Target, a helix-turn-helix protein from Pelotomaculum: MRPTALKLARIKAGLRQNEVSSATGIAITTLSRLENRKARPSLMVLQKLSKVLNTPLDQLAQDYPIKEAQ

Starting binder, a nanobody: QVQLQESGGGLVQAGGSLRLSCTVSGRIFSNSIMGWFRQAAGKGREFVAAMEWSGDNTYHTDSVKGRFTISKDSAKNTMYLQMNSLKPEDTAVYYCAHLQDYYDDGSRSSDGNWGQGTQVTVSS

In silico complex, binder last:
């Protein structure tokens, strides 16, 4: 399975998970689950990650689509 | 805390090849991400390539795709960057990095770290 945009953004920024956790206040377990598609981020979480990773919020959100069927 | 040491840098003519090595002292866990970054004079550090230590996933920045290949020798705790078709724009200090990942339960493989860097200079 391809890595999430979140994981790629962190890797490209050269940041470890604990550094992102410290900068955002997001628990490391939550960050790990988000990066592995095992949790969905709130808008506030996405905003914090977008700022720390200097990455557009919509790019980070692409791996967590709304589950509503059409 | 792991220690990382780069080697293999040097001066090479444009079109040439170099292979960088990054030897890691200490444990590299299966969930680790290992990467190469570079910093040219007067510029910020930029991503070059990375790999998952236990998986097949590799990542390259667009400007090096097809020219640089990241690989490993697990028995030697060593990551490599094979750099072919080198251009003057590739001139930089190259750093290897251990980007720590945690398991879902909060356990982790190790502390991450950066190497000291190795200079690559590509002359025209």
């Amino acid at each position: 399975m391809r890595p999430t945009a979140l994981k790629l953004a962190r890797i490209k920024a050269g940041l470890r998970q604990n550094e992102v956790s410290s900068a955002t206040g997001i628990a490391i377990t939550t960050l790990s689950r988000l990066e592995n598609r095992k949790a969905r981020p709130s808008l506030m979480v996405l905003q914090k990650l977008s700022k720390v990773l200097n990455t557009p919020l919509d790019q980070l959100a692409q791996d967590y689509p709304i589950k509503e069927a059409q | 805390q792991v220690q990382l040491q780069e080697s293999g840098g040097g001066l090479v003519q444009a079109g040439g090849s170099l292979r960088l090595s990054c030897t890691v002292s200490g444990r590299i866990f299966s969930n680790s991400i290992m990467g190469w970054f570079r910093q040219a004079a007067g510029k910020g550090r930029e991503f070059v390539a990375a790999m998952e230590w236990s998986g097949d996933n590799t990542y390259h920045t667009d400007s090096v795709k097809g020219r640089f290949t990241i690989s490993k020798d697990s028995a030697k705790n060593t990551m490599y960057l094979q750099m072919n078709s080198l251009k003057p724009e590739d001139t930089a200090v190259y750093y290897c990095a251990h980007l720590q990942d945690y398991y879902d339960d909060g356990s982790r493989s190790s502390d991450g770290n950066w190497g000291q860097g190795t200079q690559v200079t590509v002359s025209s």

The site spans the target's N-terminus, the helical face bearing Lys7, Arg10 and Ile11, the loop from Gly14 to Arg16, and further helical residues including Gln17, Asn18 and Ser32. The nanobody, numbered sequentially rather than by an antibody scheme, initially surrounds target Ile11 with Ile33, Phe47, Tyr59 and Leu99, while its CDR3 reaches across the more polar remainder. All structures and binding outcomes here come from computation, and none has been measured.

In the first round, the predicted outcome of Y102I/G112V, relative to the starting design, is a large loss. Both CDR3 residues originally make backbone hydrogen bonds, Tyr102 to target Gln17 and Ser32, and Gly112 to target Arg16. The variant has no reliable pose. Branched side chains may restrict the loop, but the effects of the two mutations cannot be separated.

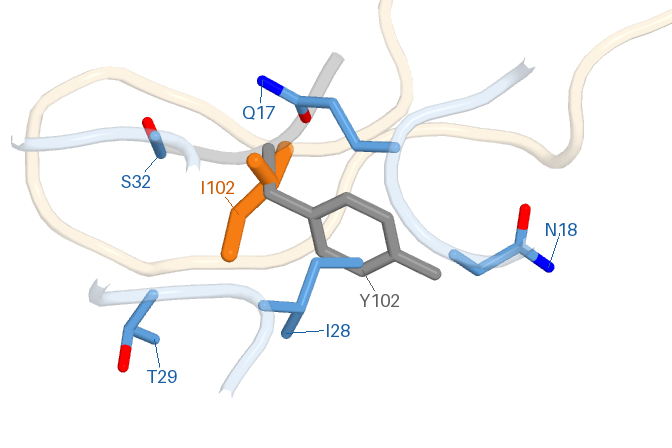
Y102I beside target Gln17, Asn18, Ile28 and Ser32, with the old side chain gray, the new one orange and target residues blue. Throughout, dashed lines are the polar contacts of just the one model drawn; the text counts only contacts that most of the models share.

In silico, Y59M/G106S should sharply lower affinity. Tyr59 in CDR2 lies against target Pro3, Leu8 and Ile11, whereas Gly106 in CDR3 only grazes target Thr29. Again the model cannot place the binder with confidence. Flexible methionine may replace a flat ring poorly, or the loop may need its glycine.

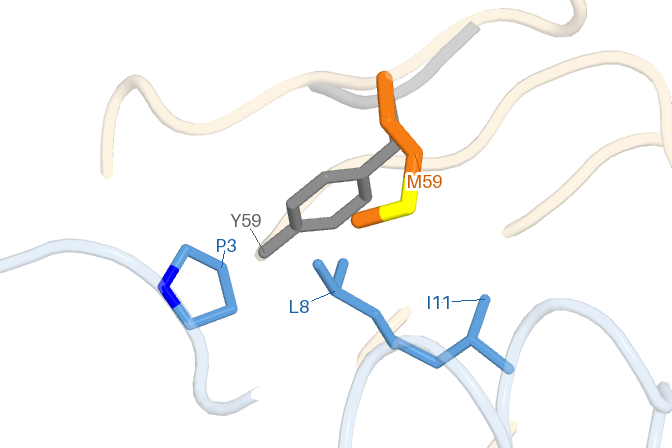
Y59M with target Pro3, Leu8 and Ile11.

It would seem from the model that L99F/D104Y, both in CDR3, leaves affinity higher. Phe99 retains leucine's contacts with target Ile11 and Gly14 and extends to Leu15. Tyr104 gives up aspartate's salt bridge to target Lys38 and finds no stable partner, and binder Glu52 loses its bridge to target Lys7. Broader nonpolar packing plausibly outweighs these losses, although neither mutation is tested alone. Both are carried forward in the best design so far.

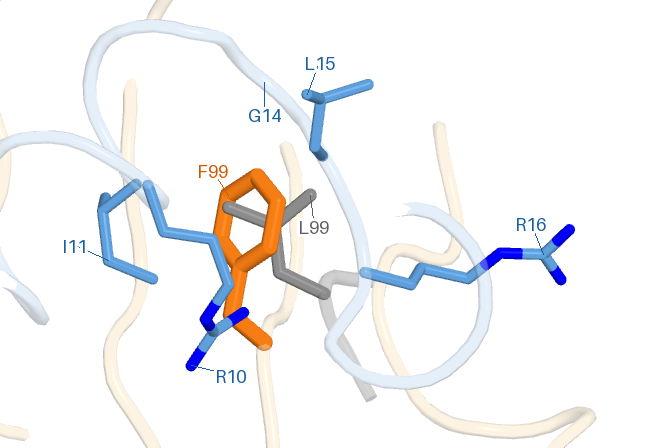
L99F with target Ile11, Gly14 and Leu15.

Y102T/Y103G is predicted to make binding weaker than in that design. Thr102 preserves the backbone hydrogen bond to target Gln17 but loses tyrosine's packing on Ile28 and Thr29, and Gly103 gives up a faint contact with target Ser32. Removing adjacent rings probably leaves this surface less well covered, and the pair is dropped.

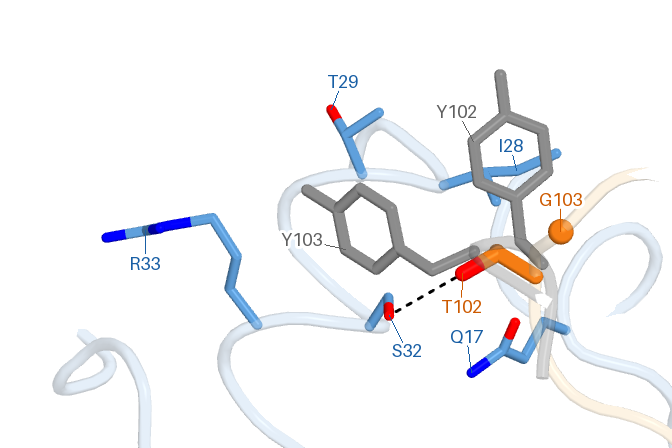
Y102T/Y103G with target Gln17, Ile28, Thr29 and Ser32.

For D101H, the computed outcome against the best design so far is a large loss. Asp101 in CDR3 rests on target Gln17, close to the like charge of Glu35. Histidine removes that repulsion and hydrogen bonds to target Lys7 and Asn36, but leaves Gln17 and packs toward Pro3. This single mutation suggests that aspartate's small size or its charge, near target Lys7 and Arg10, matters more than the repulsion.

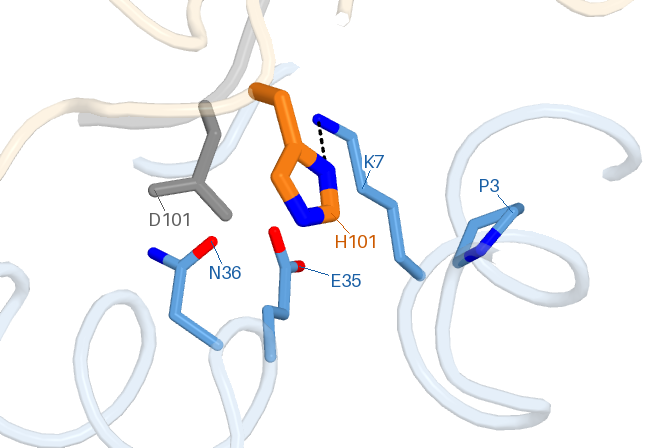
D101H with target Pro3, Lys7, Glu35 and Asn36, the old binder laid onto the new pose.

According to the model, F99L/G112R should lower affinity. Restoring leucine forfeits the contact with target Leu15. The pose shifts, and binder Arg112, His98 and Asn113 all form hydrogen bonds to target Arg16. These additions evidently do not compensate, perhaps because packing is lost or because one arginine now sits near another. Phe99 and Gly112 stay.

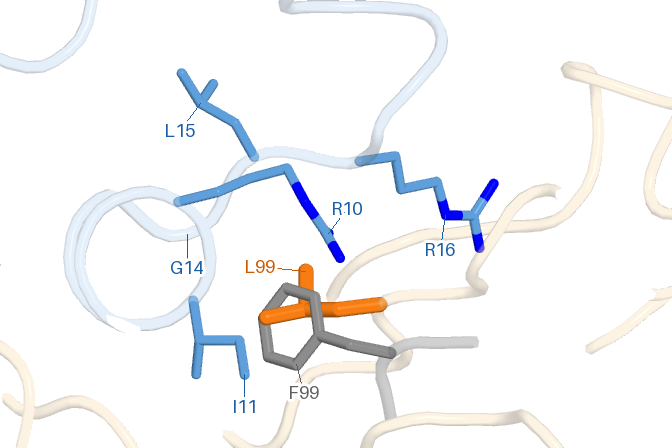
F99L with target Ile11, Gly14, Leu15 and Arg16.

N57R appears to leave predicted affinity higher. Asn57 in CDR2 only skims the target's first three residues, whereas Arg57 packs against target Arg2. Despite their like charges, arginines can associate through their long aliphatic stems and flat guanidinium groups, which may explain the benefit. The gain belongs to this mutation alone, and it joins the best design so far.

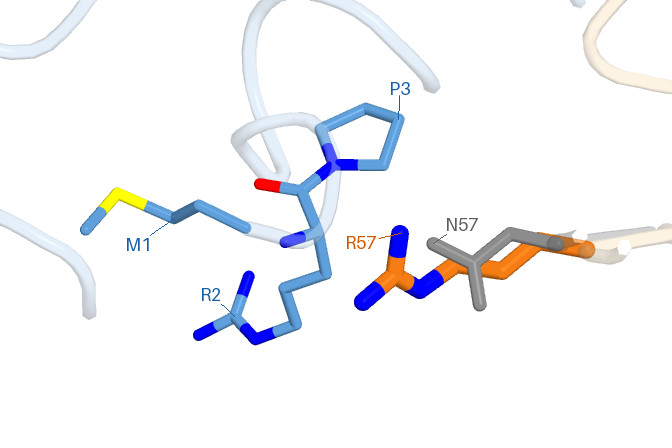
N57R with target Met1, Arg2 and Pro3.

A50W/F99M makes modelled binding much weaker. Ala50 in CDR2 sits at the edge of contact with target Ile11, which binder Phe99 covers along with Gly14 and Leu15. No dependable pose emerges for the variant. Tryptophan may overfill the space beside Ile11, though losing the ring at position 99 could also contribute.

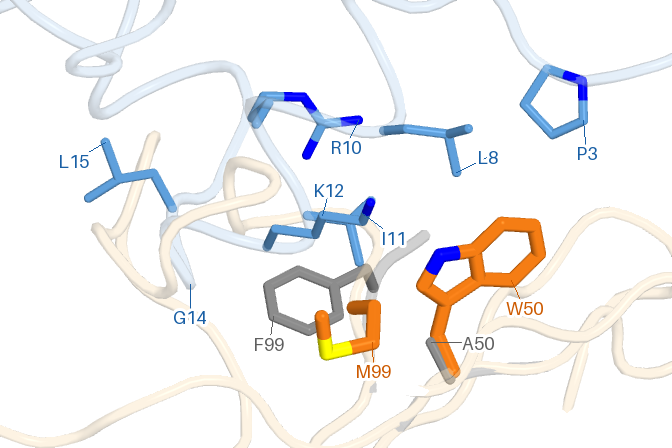
A50W/F99M near target Leu8, Ile11, Gly14 and Leu15, the variant laid onto the earlier design's pose.

Compared with the best design so far, F99L/Y102K comes out as a predicted loss. Leu99 again fails to reach target Leu15, although its backbone bonds to Arg10. Lys102 holds no lasting contact, surrendering those with target Gln17, Ile28 and Thr29. The pose shifts and binder Arg57 leaves target Arg2. Both reversions to leucine thus fare worse, which supports phenylalanine without isolating its effect.

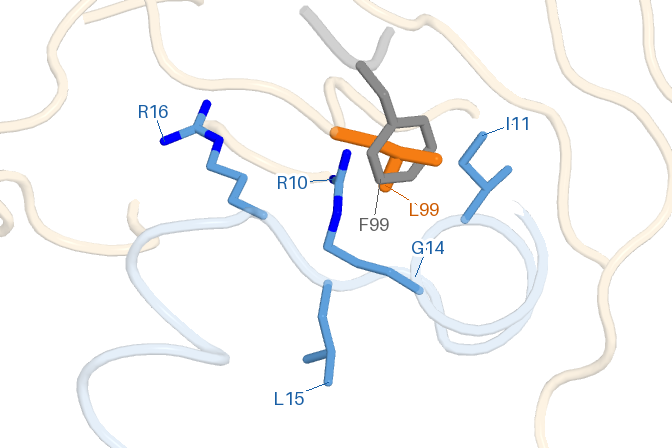
F99L with target Arg10, Ile11, Gly14 and Leu15.

By computation, D101W should greatly lower affinity. In the best design so far, Asp101 forms salt bridges with target Lys7 and Arg10 and rests on Gln17. Tryptophan removes the charge and puts a bulky ring into this polar setting, and the model finds no convincing pose. As with histidine, size and charge are both plausible causes.

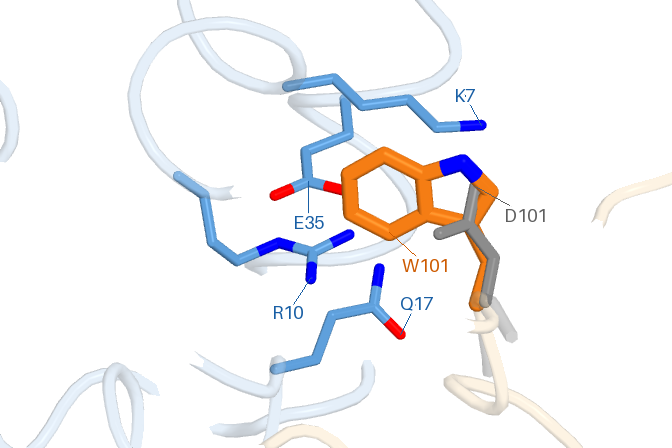
D101W near target Lys7, Arg10, Gln17 and Glu35, the variant laid onto the earlier design's pose.

Y59R/Y102D would seem to leave predicted affinity far lower. Tyr59 packs on target Pro3 and Leu8, and Tyr102 on target Ile28 and Thr29, so each mutation brings a charge to a largely nonpolar contact. The cost of stripping water from those charges could matter, but the variant's pose is too uncertain to tell.

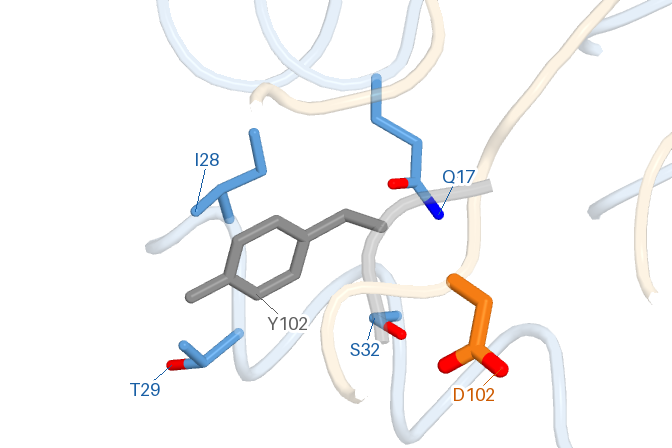
Y102D with target Gln17, Ile28, Thr29 and Ser32.

I33V/F99W is expected to make binding much weaker. In CDR1, the shorter Val33 keeps target Ile11 but loses Lys7. Trp99 also keeps Ile11, yet exchanges target Gly14 and Leu15 for Arg16. The larger ring may not fit where phenylalanine does, although the shortened CDR1 side chain could share responsibility.

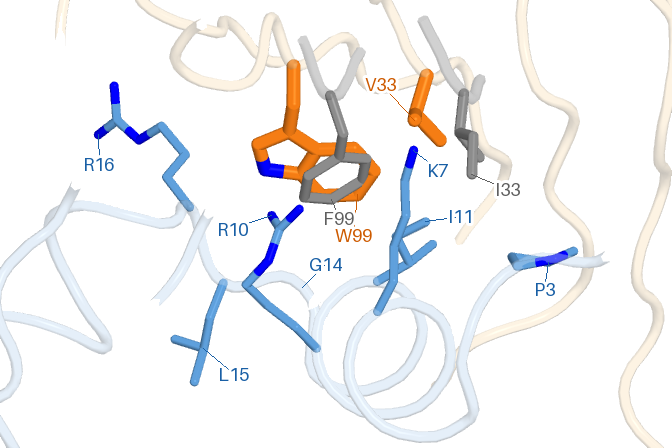
I33V/F99W with target Lys7, Ile11, Gly14, Leu15 and Arg16.

The predicted outcome of A50L, set against the best design so far, is a wash. Leu50 packs on target Ile11, which alanine scarcely reaches, and binder Ile33 and Glu52 gain contact with target Pro3. The contacts do not explain why this brings no benefit. The position tolerates a moderately larger side chain, but Ala50 is retained.

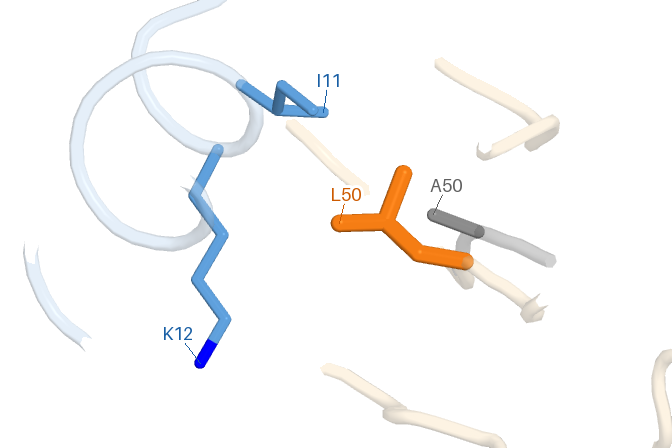
A50L with target Ile11 and Lys12.

In silico, Y102Q/S110Y should raise affinity. Gln102 keeps the backbone bond to target Gln17 and trades packing on Ile28 and Thr29 for packing on Gln17 and Asn18. Its amide hydrogen bonds to the backbones of both and to the Asn18 side chain. Elsewhere in CDR3, Tyr110 forms a backbone bond to target Arg16, which serine merely brushed, and Tyr103 settles on target Ser32. An amide can both donate and accept hydrogen bonds, which probably suits this polar patch, but the credit belongs to the pair. Both mutations enter the best design so far.

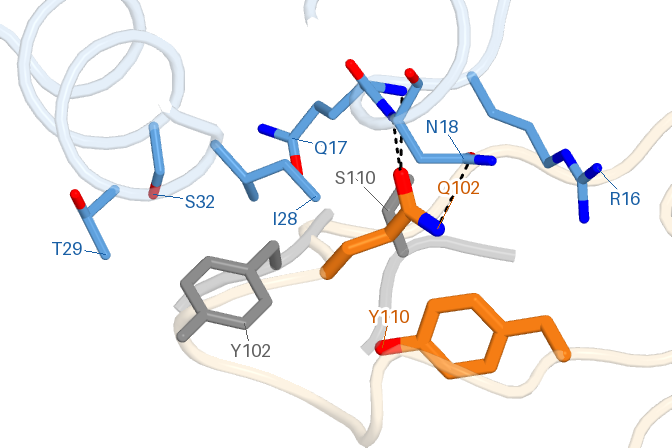
Y102Q/S110Y with target Arg16, Gln17, Asn18 and Ile28.

The model suggests that I33L/D101Q leaves affinity far lower. Leu33 holds target Pro3 and Lys7 but loses Ile11. Asp101 now hydrogen bonds to target Gln17, Ser32 and Asn36, of which Gln101 retains only Asn36. The pose shifts and binder Tyr103 leaves target Ser32. Similar chemistry may therefore be insufficient when side-chain shape or length changes.

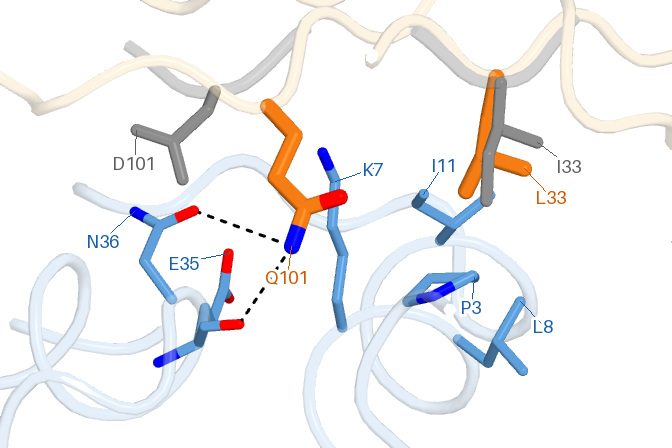
I33L/D101Q with target Pro3, Lys7, Ile11 and Asn36, the old binder laid onto the new pose.

R57E/Q102L makes predicted binding much weaker. Glu57 still packs on target Arg2 but forms no salt bridge, despite the complementary charge. Leu102 keeps the backbone bond to target Gln17 and touches Ile28, yet cannot reproduce the amide's bonds to Gln17 and Asn18. Their loss is a likely cause, although the charge reversal may contribute.

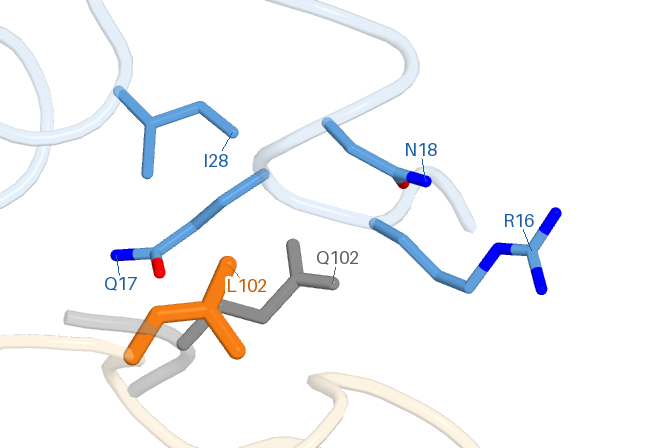
Q102L with target Gln17, Asn18 and Ile28.

With the best design so far as the comparison, R57N/Q102G is a large computed loss. Asn57 returns to a marginal contact with target Met1 and Arg2, undoing an earlier predicted gain, and Gly102 retains only the backbone bond to target Gln17. Binder Asn31 and Tyr103 also lose their contacts with target Lys7 and Ser32, respectively. Together with the threonine and leucine variants, this suggests that the backbone bond alone is not enough.

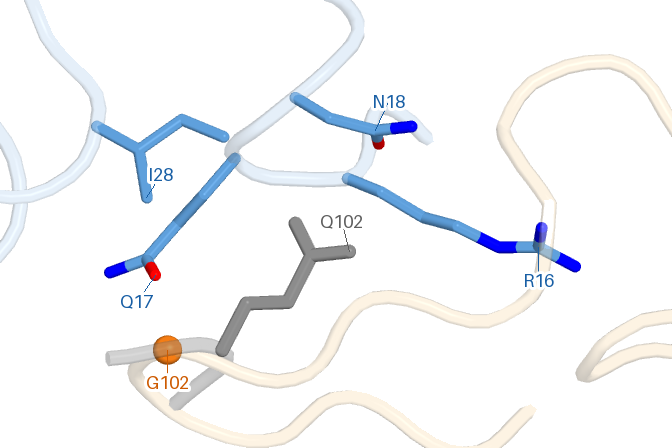
Q102G with target Arg16, Gln17 and Asn18.

In the model, I33Q/D101F should lower affinity steeply. Glutamine puts a polar group where Ile33 packs on target Pro3, Lys7 and Ile11, while phenylalanine cannot supply Asp101's hydrogen bonds to target Gln17, Ser32 and Asn36. No trustworthy pose results, and either mismatch could be responsible.

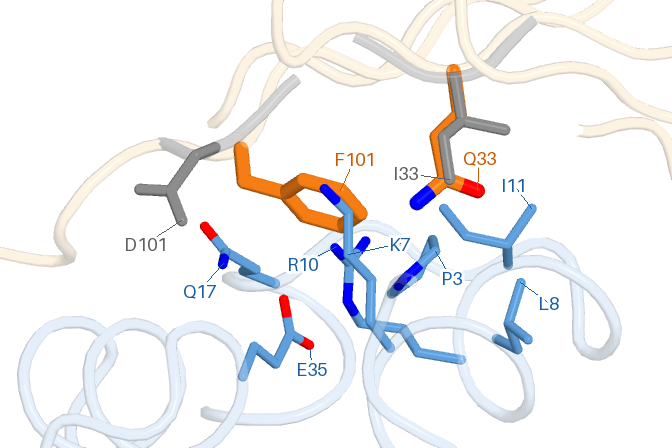
I33Q/D101F near target Pro3, Lys7, Ile11 and Gln17, the variant laid onto the earlier design's pose.

The best design overall carries N57R/L99F/Y102Q/D104Y/S110Y. It is predicted to bind far better than the starting nanobody, through a confidently modelled interface in which Tyr104 now packs on target Ser32 and Asn36.

Its sequence is: QVQLQESGGGLVQAGGSLRLSCTVSGRIFSNSIMGWFRQAAGKGREFVAAMEWSGDRTYHTDSVKGRFTISKDSAKNTMYLQMNSLKPEDTAVYYCAHFQDQYYDGSRSYDGNWGQGTQVTVSS

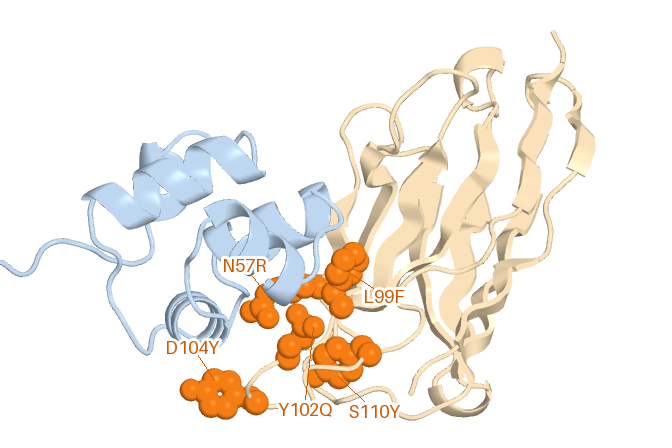
The final complex, with the target pale blue, the binder pale orange and side chains that differ from the start as orange spheres.

The predictions favor a binder that pairs well-fitted nonpolar packing with short-range hydrogen bonding. Target Ile11, Gly14 and Leu15 are best covered by phenylalanine at binder position 99, with isoleucine at 33 spanning target Pro3, Lys7 and Ile11, and tyrosine at 59 against target Leu8. Framework Phe37, Phe47 and Trp114 complete this surface, though they were never varied. At the target's N-terminus, arginine at binder position 57 is preferred to asparagine, apparently for its reach to Arg2.

On the polar side, the predictions favor aspartate at binder position 101 despite nearby target Glu35, glutamine at 102 to engage target Gln17 and Asn18, and a backbone bond from Tyr110 to target Arg16. They argue most directly against bulky rings at 101. With less certainty, because the mutations come in pairs, they also discourage tryptophan at 50 or 99, replacing Ile33 or Tyr59, and charged, aliphatic or very small residues at 102. Added contacts alone do not ensure a predicted gain, particularly when they displace those already holding the binder in position.